Redesigning a nanobody against a Moraxella DUF1877 protein

The starting design is a 113-residue nanobody that sits against a mostly helical face of its target, a DUF1877 family protein from Moraxella. All structures and binding outcomes here are computed, and none comes from an assay.

Target sequence: MINFDFYISHEKVGGLNFQICYSISGEIVYENSLVINEDLFSLIEDDFSLCYDCNTKKHEYYHWGINFHDGKDAIDIEKRLYYRLDKLKKNLVKDLDYHWLDNDCVNYLEINKKNFENFIIYVINFINNNQIKGRDGLYVIGI

Starting nanobody: EVQLVESGGGVVQPGGSLRLSCVASRILDDKSIMAWYRQTPGNQRDWLATILGEDGTIYADSVKGRFTVSRDNAKNTVYLQMNSLRPEDTALYYCRDIYRDYWGQGTLVTVSS

Modelled complex:
């Protein structure tokens, strides 16, 4: 079953987790970062799929790596999350494109739909948090 | 380049209503994504409502059923109709153009008994 466990960390976290960190002066800042278990992040991961890799000068997403999203990419992610939230509120989970989930997971997610909505809203507010000064983007760190 | 001006804030008793306006300096169309947030001192901005392209609307649970977002593209204006106001709705209310990441200056709403 999908675990809706996410939390704020002040240090790097490994394991079966994704960690969303603020970027300040191009550097990963682990203070006030968002830790999301792999199963939960998989439900929104496609919204993070476009990111710019300055080493290759291409937009590529690395599921097993470190992804930088500049300010414009972060806004695009936020926009995609709003559309996902809208679809979730207006549709049954079984009618959404979660083709990798089995029927038990789909039913569990439908029962816990409000928890999933609250998670999405939390991520949106995390991305646009105006208390974090000097940021120039986001890092998404997968194992 | 985009300027957003909120208005309509003020002091109101609990149970009262207010309508906030957000006038944009650029033409709004059906593809514009506009949102309302609010902020209390020492806290991050809290999302309240978004009007999506093609007139979809979504609301935070804390305001659903009490607040209504709408737009009038002919007037370049987005509205937030707030009904059944409570003291906890006291905040500075911001309009945002999501695509351009522009924020207005905010309009203060005070709900006091």
């Amino acid at each position: 079953m999908i675990n809706f466990d996410f939390y704020i960390s002040h240090e790097k976290v490994g394991g079966l987790n994704f960690q969303i960190c603020y970027s300040i002066s191009g550097e990963i800042v682990y203070e006030n970062s968002l830790v999301i278990n792999e199963d939960l992040f998989s439900l929104i991961e496609d919204d993070f799929s476009l990111c710019y890799d300055c080493n290759t000068k291409k937009h590529e997403y690395y599921h097993w790596g470190i992804n930088f999203h500049d300010g414009k990419d972060a806004i695009d992610i936020e926009k995609r999350l709003y559309y996902r939230l809208d679809k979730l509120k207006k549709n049954l989970v079984k009618d959404l494109d979660y083709h990798w989930l089995d029927n038990d997971c789909v039913n569990y997610l439908e029962i816990n739909k409000k928890n999933f909505e609250n998670f999405i809203i939390y991520v949106i507010n995390f991305i646009n948090n105006n208390q974090i000064k000097g940021r120039d983007g986001l890092y998404v760190i997968g194992i | 380049e985009v300027q957003l001006v909120e208005s309509g804030g003020g002091v109101v008793q609990p149970g009262g209503s207010l309508r906030l306006s957000c006038v944009a300096s650029r033409i709004l169309d059906d593809k514009s994504i506009m949102a309302w947030y609010r902020q209390t001192p020492g806290n991050q901005r809290d999302w309240l409502a978004t009007i999506l392209g093609e007139d979809g609307t979504i609301y935070a649970d804390s305001v659903k059923g009490r607040f209504t977002v709408s737009r009038d593209n002919a007037k370049n204006t987005v509205y937030l109709q707030m009904n059944s106001l409570r003291p906890e709705d006291t905040a500075l209310y911001y309009c945002r153009d999501i695509y351009r990441d522009y924020w207005g200056q905010g309009t203060l709403v005070t709900v006091s008994s």

Numbering runs sequentially along each chain, not by an antibody scheme. The binder's Trp47, Thr50, Leu52, Ile58 and Ile98 gather around target Tyr82. In CDR1, Ile33 rests on target Lys79 and Tyr83, while Arg96 in CDR3 forms a salt bridge with target Glu78. Each candidate makes substitutions in the parent, the best design so far.

Which way does predicted binding move with Leu52 to Arg, Tyr59 to His and Ile98 to Thr? Downward. Binder Leu52 and Ile98 both cover target Tyr82 in the parent, while Tyr59 only grazes target Lys89. The candidate has no reliable pose. Polar replacements may suit the aromatic ring poorly, but no single substitution can be blamed.

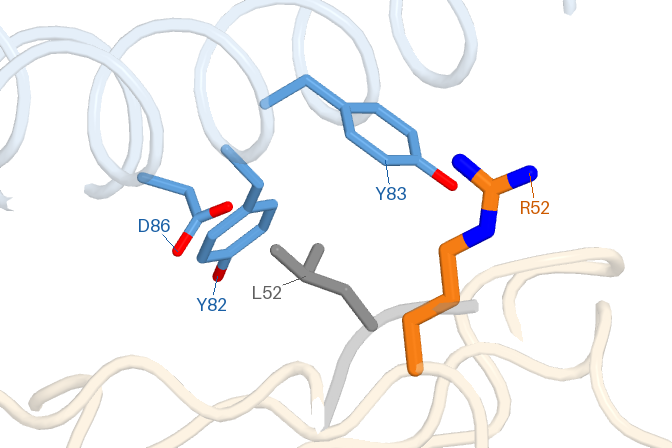
Leu52 to Arg on the parent's pose, with the old side chain gray, the new one orange, and target Tyr82, Tyr83 and Asp86 blue. The close-ups each come from a single predicted structure, whose polar contacts are dashed; only those that persist from model to model count as bonds in the text.

Would Gly53 to Leu make a worse binder or a better one? Worse, in the prediction. This CDR2 glycine has no lasting target contact, and the leucine version cannot be placed with confidence, so the contacts leave the drop unexplained.

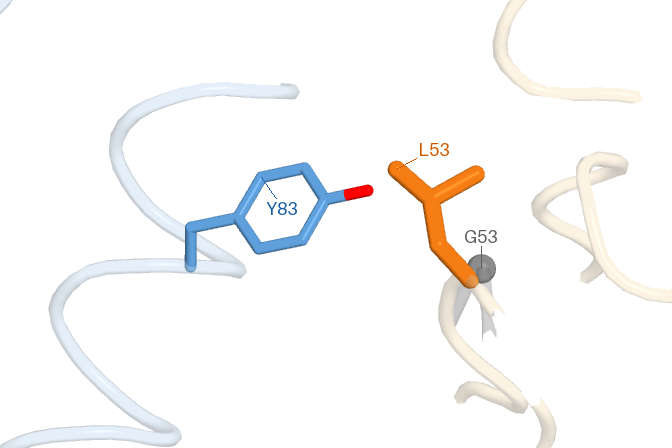
Gly53 to Leu on the parent's pose, with target Tyr83.

Should we expect Leu52 to Glu, Gly53 to Tyr and Ile58 to Leu to leave binding intact? No, the predicted change is for the worse. The parent's Leu52 and Ile58 both touch target Tyr82 and Asp86, whereas the candidate's placement is uncertain. Glutamate might repel that aspartate, though the substitutions are not separated here.

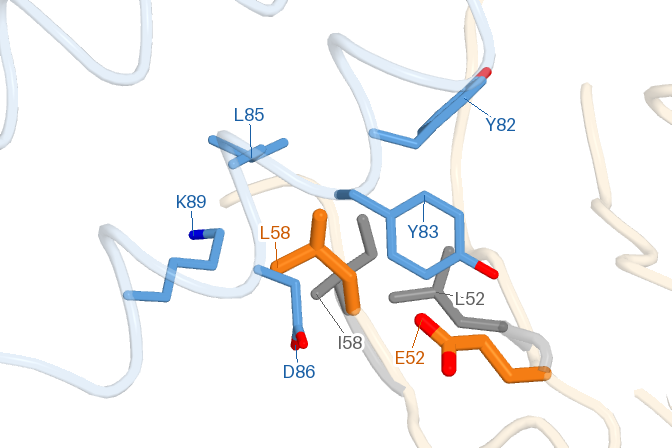
Leu52 to Glu and Ile58 to Leu on the parent's pose, with target Tyr82, Leu85 and Asp86.

In which direction does Gly56 to Thr shift affinity? Sharply upward, by prediction. The CDR2 glycine merely brushes target Lys90, but threonine hydrogen-bonds to target Asp86, plausibly anchoring the loop. Elsewhere, binder Ile98 gains contact with target Glu78 and binder Tyr99 with target Lys79, while binder Tyr37 loses its hydrogen bond to Glu78. This candidate becomes the parent.

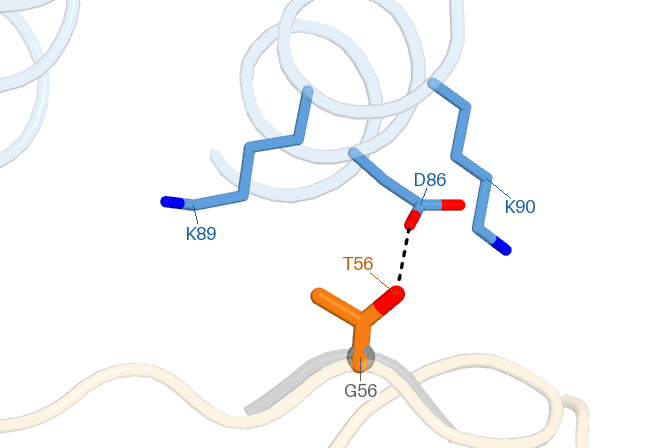
Gly56 to Thr on the candidate's pose, with target Asp86, Lys89 and Lys90.

Is it true that Ile58 to Pro would impair recognition? Yes, modelled recognition suffers badly. The CDR2 isoleucine lies against target Tyr82, Leu85, Lys89 and Ile121, and no dependable pose emerges with proline, which probably gives up nonpolar contact and may distort the backbone.

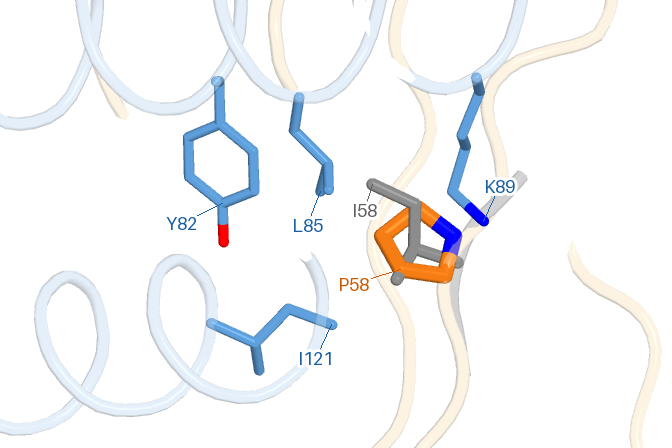
Ile58 to Pro, with target Tyr82, Leu85, Lys89 and Ile121.

For Thr56 to Tyr, which way does binding go? Predicted binding deteriorates steeply. Threonine hydrogen-bonds to target Asp86, while the tyrosine candidate has no clear placement. Tyrosine also carries a hydroxyl, but its ring may hold it too far out.

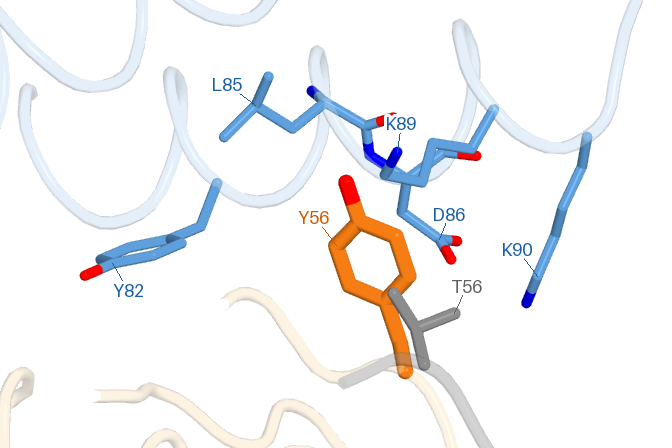
Thr56 to Tyr, with target Tyr82, Leu85, Asp86, Lys89 and Lys90.

Would Thr56 to Asp be worse or better for binding? Much worse, as computed, with no trustworthy pose. Aspartate is close to threonine in size, but it replaces a hydrogen-bond donor with a negative charge that likely repels target Asp86.

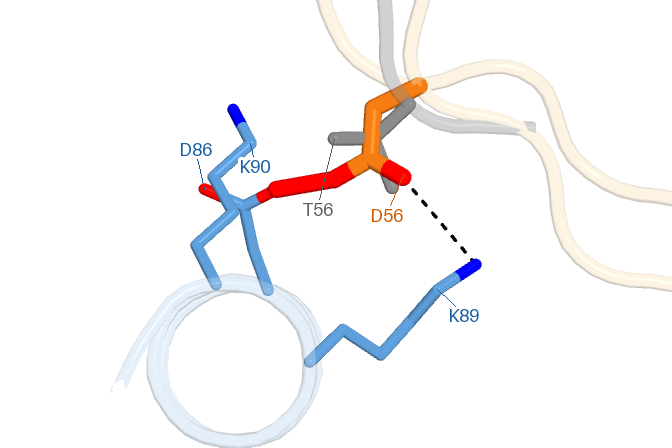
Thr56 to Asp, with target Asp86, Lys89 and Lys90.

Does Ile58 to Phe leave binding intact or change it? It changes predicted binding for the worse. Phenylalanine keeps target Tyr82 and Leu85 but loses Lys89 and Ile121. Binder Leu52 picks up target Tyr83, and binder Thr57 adds a backbone hydrogen bond to target Lys89, yet these apparently cannot offset a poorer fit for the flat ring.

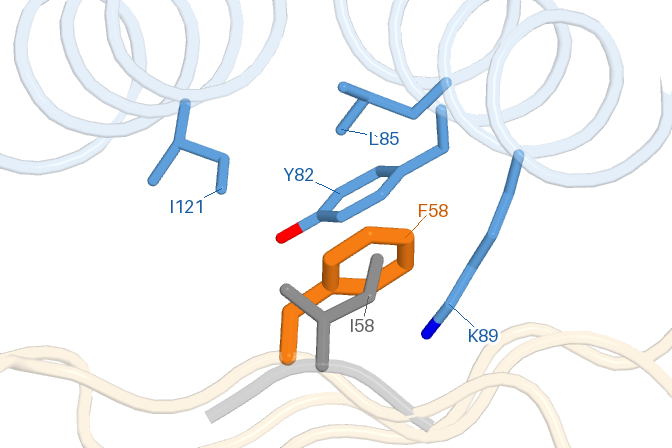
Ile58 to Phe, with target Tyr82, Leu85, Lys89 and Ile121.

Where does Leu52 to Lys send affinity? Expected affinity drops a long way. The CDR2 leucine rests on target Tyr82 and Asp86. Lysine could in principle pair with that aspartate, but no convincing pose appears, suggesting that nonpolar packing matters more here.

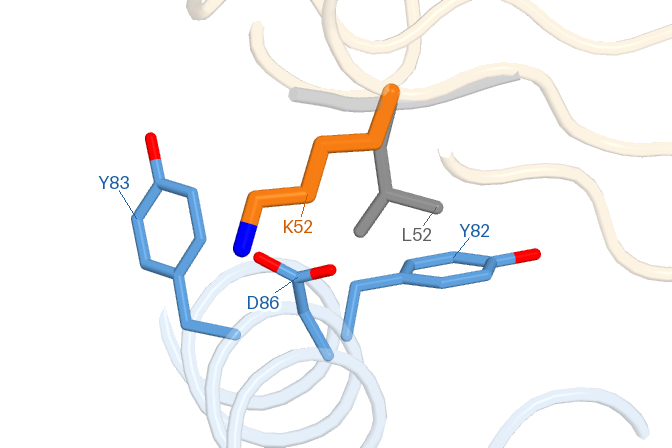
Leu52 to Lys on the parent's pose, with target Tyr82, Tyr83 and Asp86.

Leu52 to Ser would impair recognition: true? True, and severely, in the model. The candidate's position is unresolved, but serine is probably too short and polar to replace leucine against target Tyr82 and Asp86.

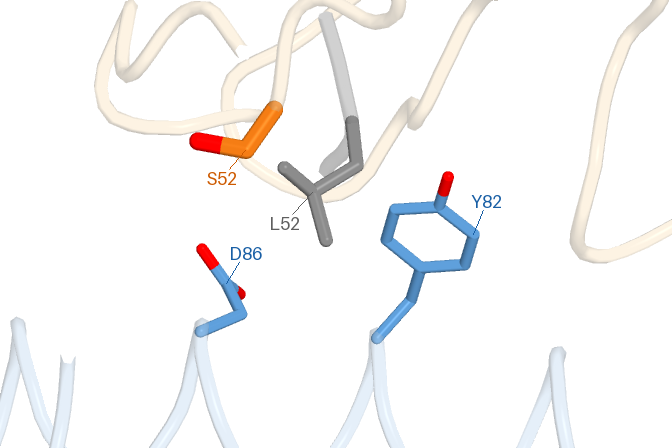
Leu52 to Ser, with target Tyr82 and Asp86.

What direction does binding take with Thr56 to Lys, Ile58 to Val and Tyr99 to Phe? Far downward, by prediction. Together they remove the hydroxyl that bonds to target Asp86, shorten a side chain on target Tyr82 and alter the ring on target Lys79. No reliable pose results. Losing threonine is a plausible cause, but it is not isolated.

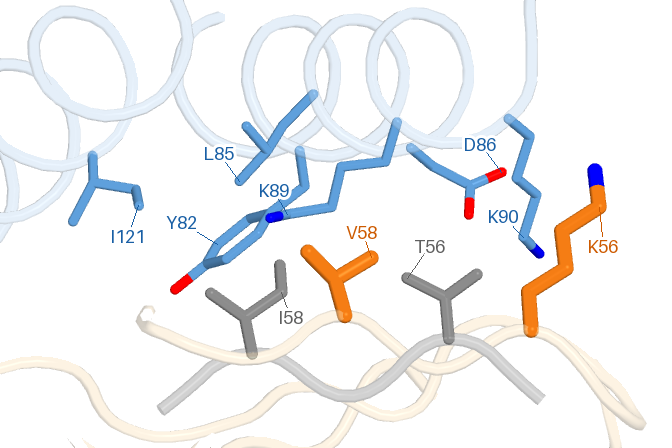
Ile58 to Val and Thr56 to Lys, with target Tyr82, Asp86, Lys89 and Ile121.

Would Tyr99 to Asp make binding worse or better? Better, the model predicts. The CDR3 tyrosine leans on target Lys79, whereas aspartate hardly reaches it. A negative charge near lysine may help at a distance, though the contacts alone do not explain the gain. This candidate is the new parent.

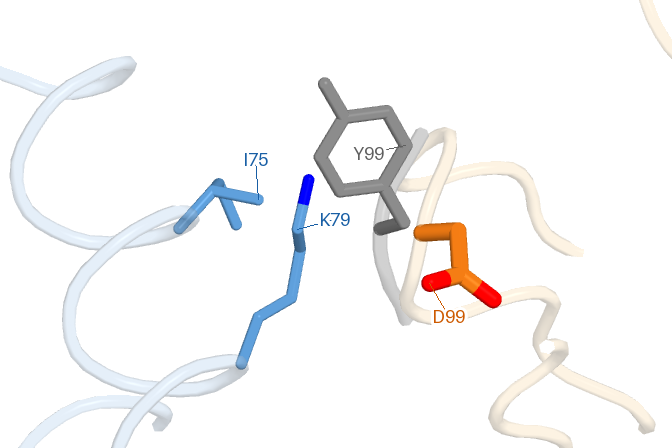
Tyr99 to Asp, with target Ile75 and Lys79.

Should we expect Ile33 to Leu, Gly53 to Leu and Asp101 to Asn to change binding? Yes, predicted binding changes for the better, and all three carry forward. Binder Leu33 adds target Tyr83 to its contacts with Lys79 and Tyr82, and binder Asn101 stays on target Ile75. Where glycine only skimmed the surface, Leu53 packs against target Tyr83 and Asp86 and makes backbone hydrogen bonds to Asp86 and Lys90.

Nearby, binder Glu54 gains a salt bridge with target Lys90, and binder Leu52 reaches target Leu85. Binder Thr56 loses its hydrogen bond, while Ile58 and Ile98 leave target Lys89 and Glu78, respectively. Gly53 to Leu alone hurt the starting design, so its effect may depend on the residues around it, and no one substitution earns the credit.

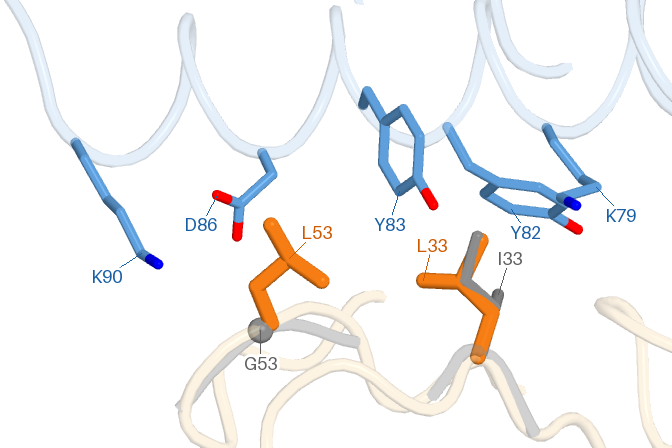
Ile33 to Leu and Gly53 to Leu, with target Lys79, Tyr82, Tyr83, Asp86 and Lys90.

Which way does Thr50 to Met shift affinity? Computed affinity falls sharply. This CDR2 threonine both touches and hydrogen-bonds to target Tyr82. Methionine, which yields no settled pose, lacks the hydroxyl and may crowd the ring.

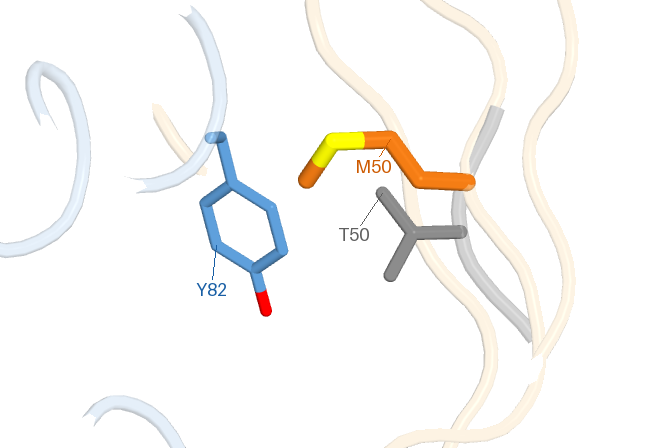
Thr50 to Met, with target Tyr82.

Is it true that Glu54 to Gln would impair recognition? No, predicted recognition stays about level. The CDR2 salt bridge to target Lys90 becomes a hydrogen bond, so a neutral polar partner seems sufficient. The parent keeps glutamate.

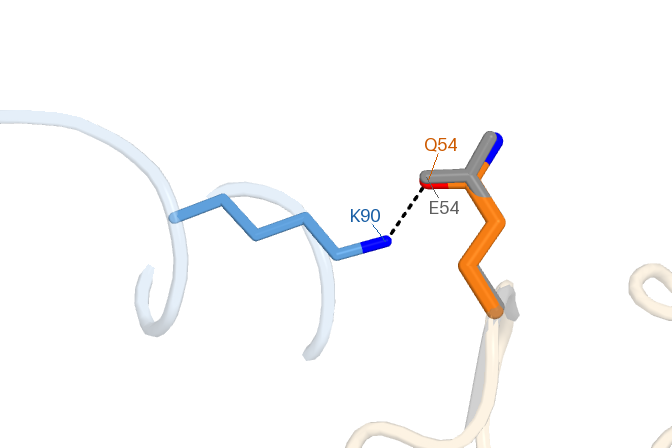
Glu54 to Gln, with target Lys90.

How does binding move with Leu53 to Glu, Ile58 to Val and Ile98 to Val? Downward, in the prediction. Glu53 holds none of leucine's contacts, perhaps because target Asp86 repels it. Binder Leu33 also loses target Tyr83, and binder Glu54 its salt bridge. Val58 trades target Tyr82 and Ile121 for Leu85, Asp86 and Lys89, while Val98 keeps target Tyr82 and adds Glu78. Any of the three could contribute.

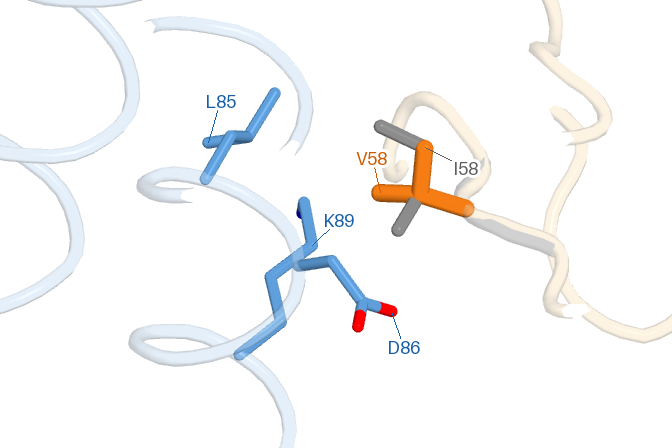
Ile58 to Val on the candidate's pose, with target Leu85, Asp86 and Lys89.

Would Glu54 to Asp, Ile58 to Glu and Ile98 to Ala make a worse binder or a better one? Far worse, as modelled, with no credible placement. Both isoleucines touching target Tyr82 are gone, and the partner of target Lys90 is shorter. Lost nonpolar packing is a likely factor, though the effects cannot be separated.

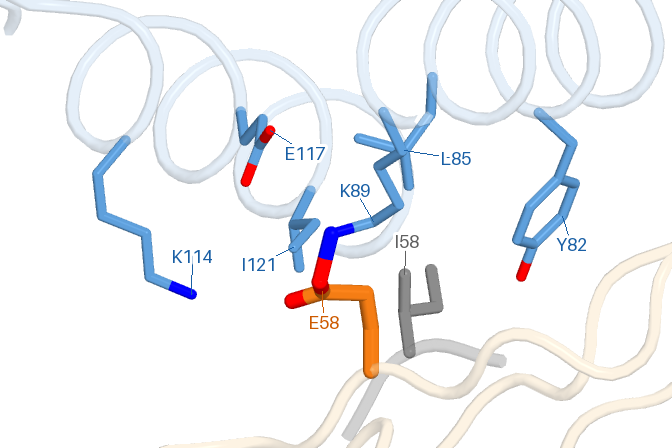
Ile58 to Glu, with target Tyr82, Leu85, Lys89, Lys114, Glu117 and Ile121.

Should Leu33 to Ile, Leu53 to Pro and Ile58 to Val leave binding intact or change it? They leave predicted binding roughly intact, and the parent stays. Ile33 loses target Lys79 but holds Tyr82 and Tyr83. Pro53 loses target Tyr83 and the hydrogen bond to Asp86, yet still touches Asp86 and keeps the backbone bond to Lys90. Val58 retains target Ile121 and swaps Tyr82 for Lys89. The remaining contacts apparently suffice.

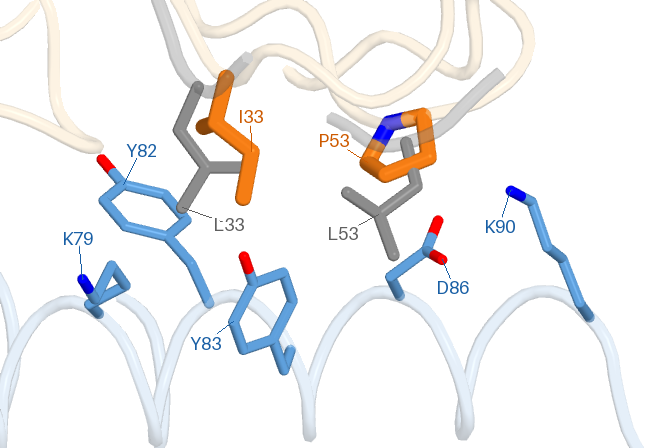
Leu53 to Pro and Leu33 to Ile, with target Lys79, Tyr82, Tyr83, Asp86 and Lys90.

The best design combines Ile33 to Leu, Gly53 to Leu, Gly56 to Thr, Tyr99 to Asp and Asp101 to Asn. It is predicted to bind far better than the start, with a confidently modelled interface.

Final sequence: EVQLVESGGGVVQPGGSLRLSCVASRILDDKSLMAWYRQTPGNQRDWLATILLEDTTIYADSVKGRFTVSRDNAKNTVYLQMNSLRPEDTALYYCRDIDRNYWGQGTLVTVSS

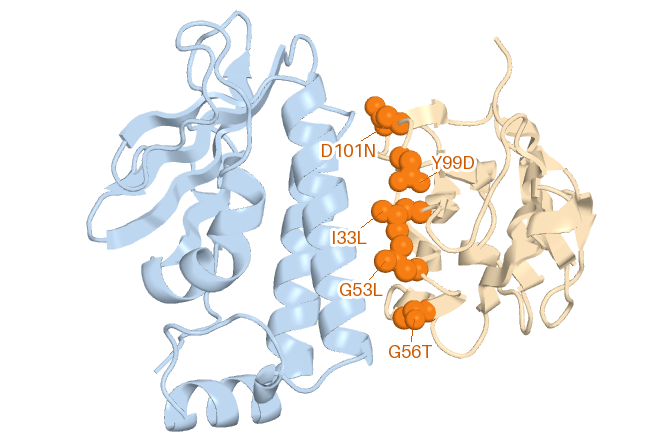
The final complex, with the target pale blue, the binder pale orange and the side chains that differ from the start as orange spheres.

The predictions favor a binder that surrounds target Tyr82 with aliphatic side chains at positions 33, 52, 58 and 98, plus a small hydrogen-bonding threonine at 50. CDR2 carries much of the interface. Threonine is preferred at 56, although its role shifts from bonding with target Asp86 to resting on target Lys89. In that setting, leucine fits at 53, proline is tolerated there in combination, and either glutamate or glutamine at 54 can engage target Lys90. In CDR3, Arg96 pairs with target Glu78, and aspartate is favored over tyrosine at 99.

They argue against charged or small polar residues at 52, methionine at 50, tyrosine or aspartate at 56, and proline or phenylalanine at 58. Glutamate at 53 or 58 also looks unfavorable, though that evidence comes only from combined substitutions.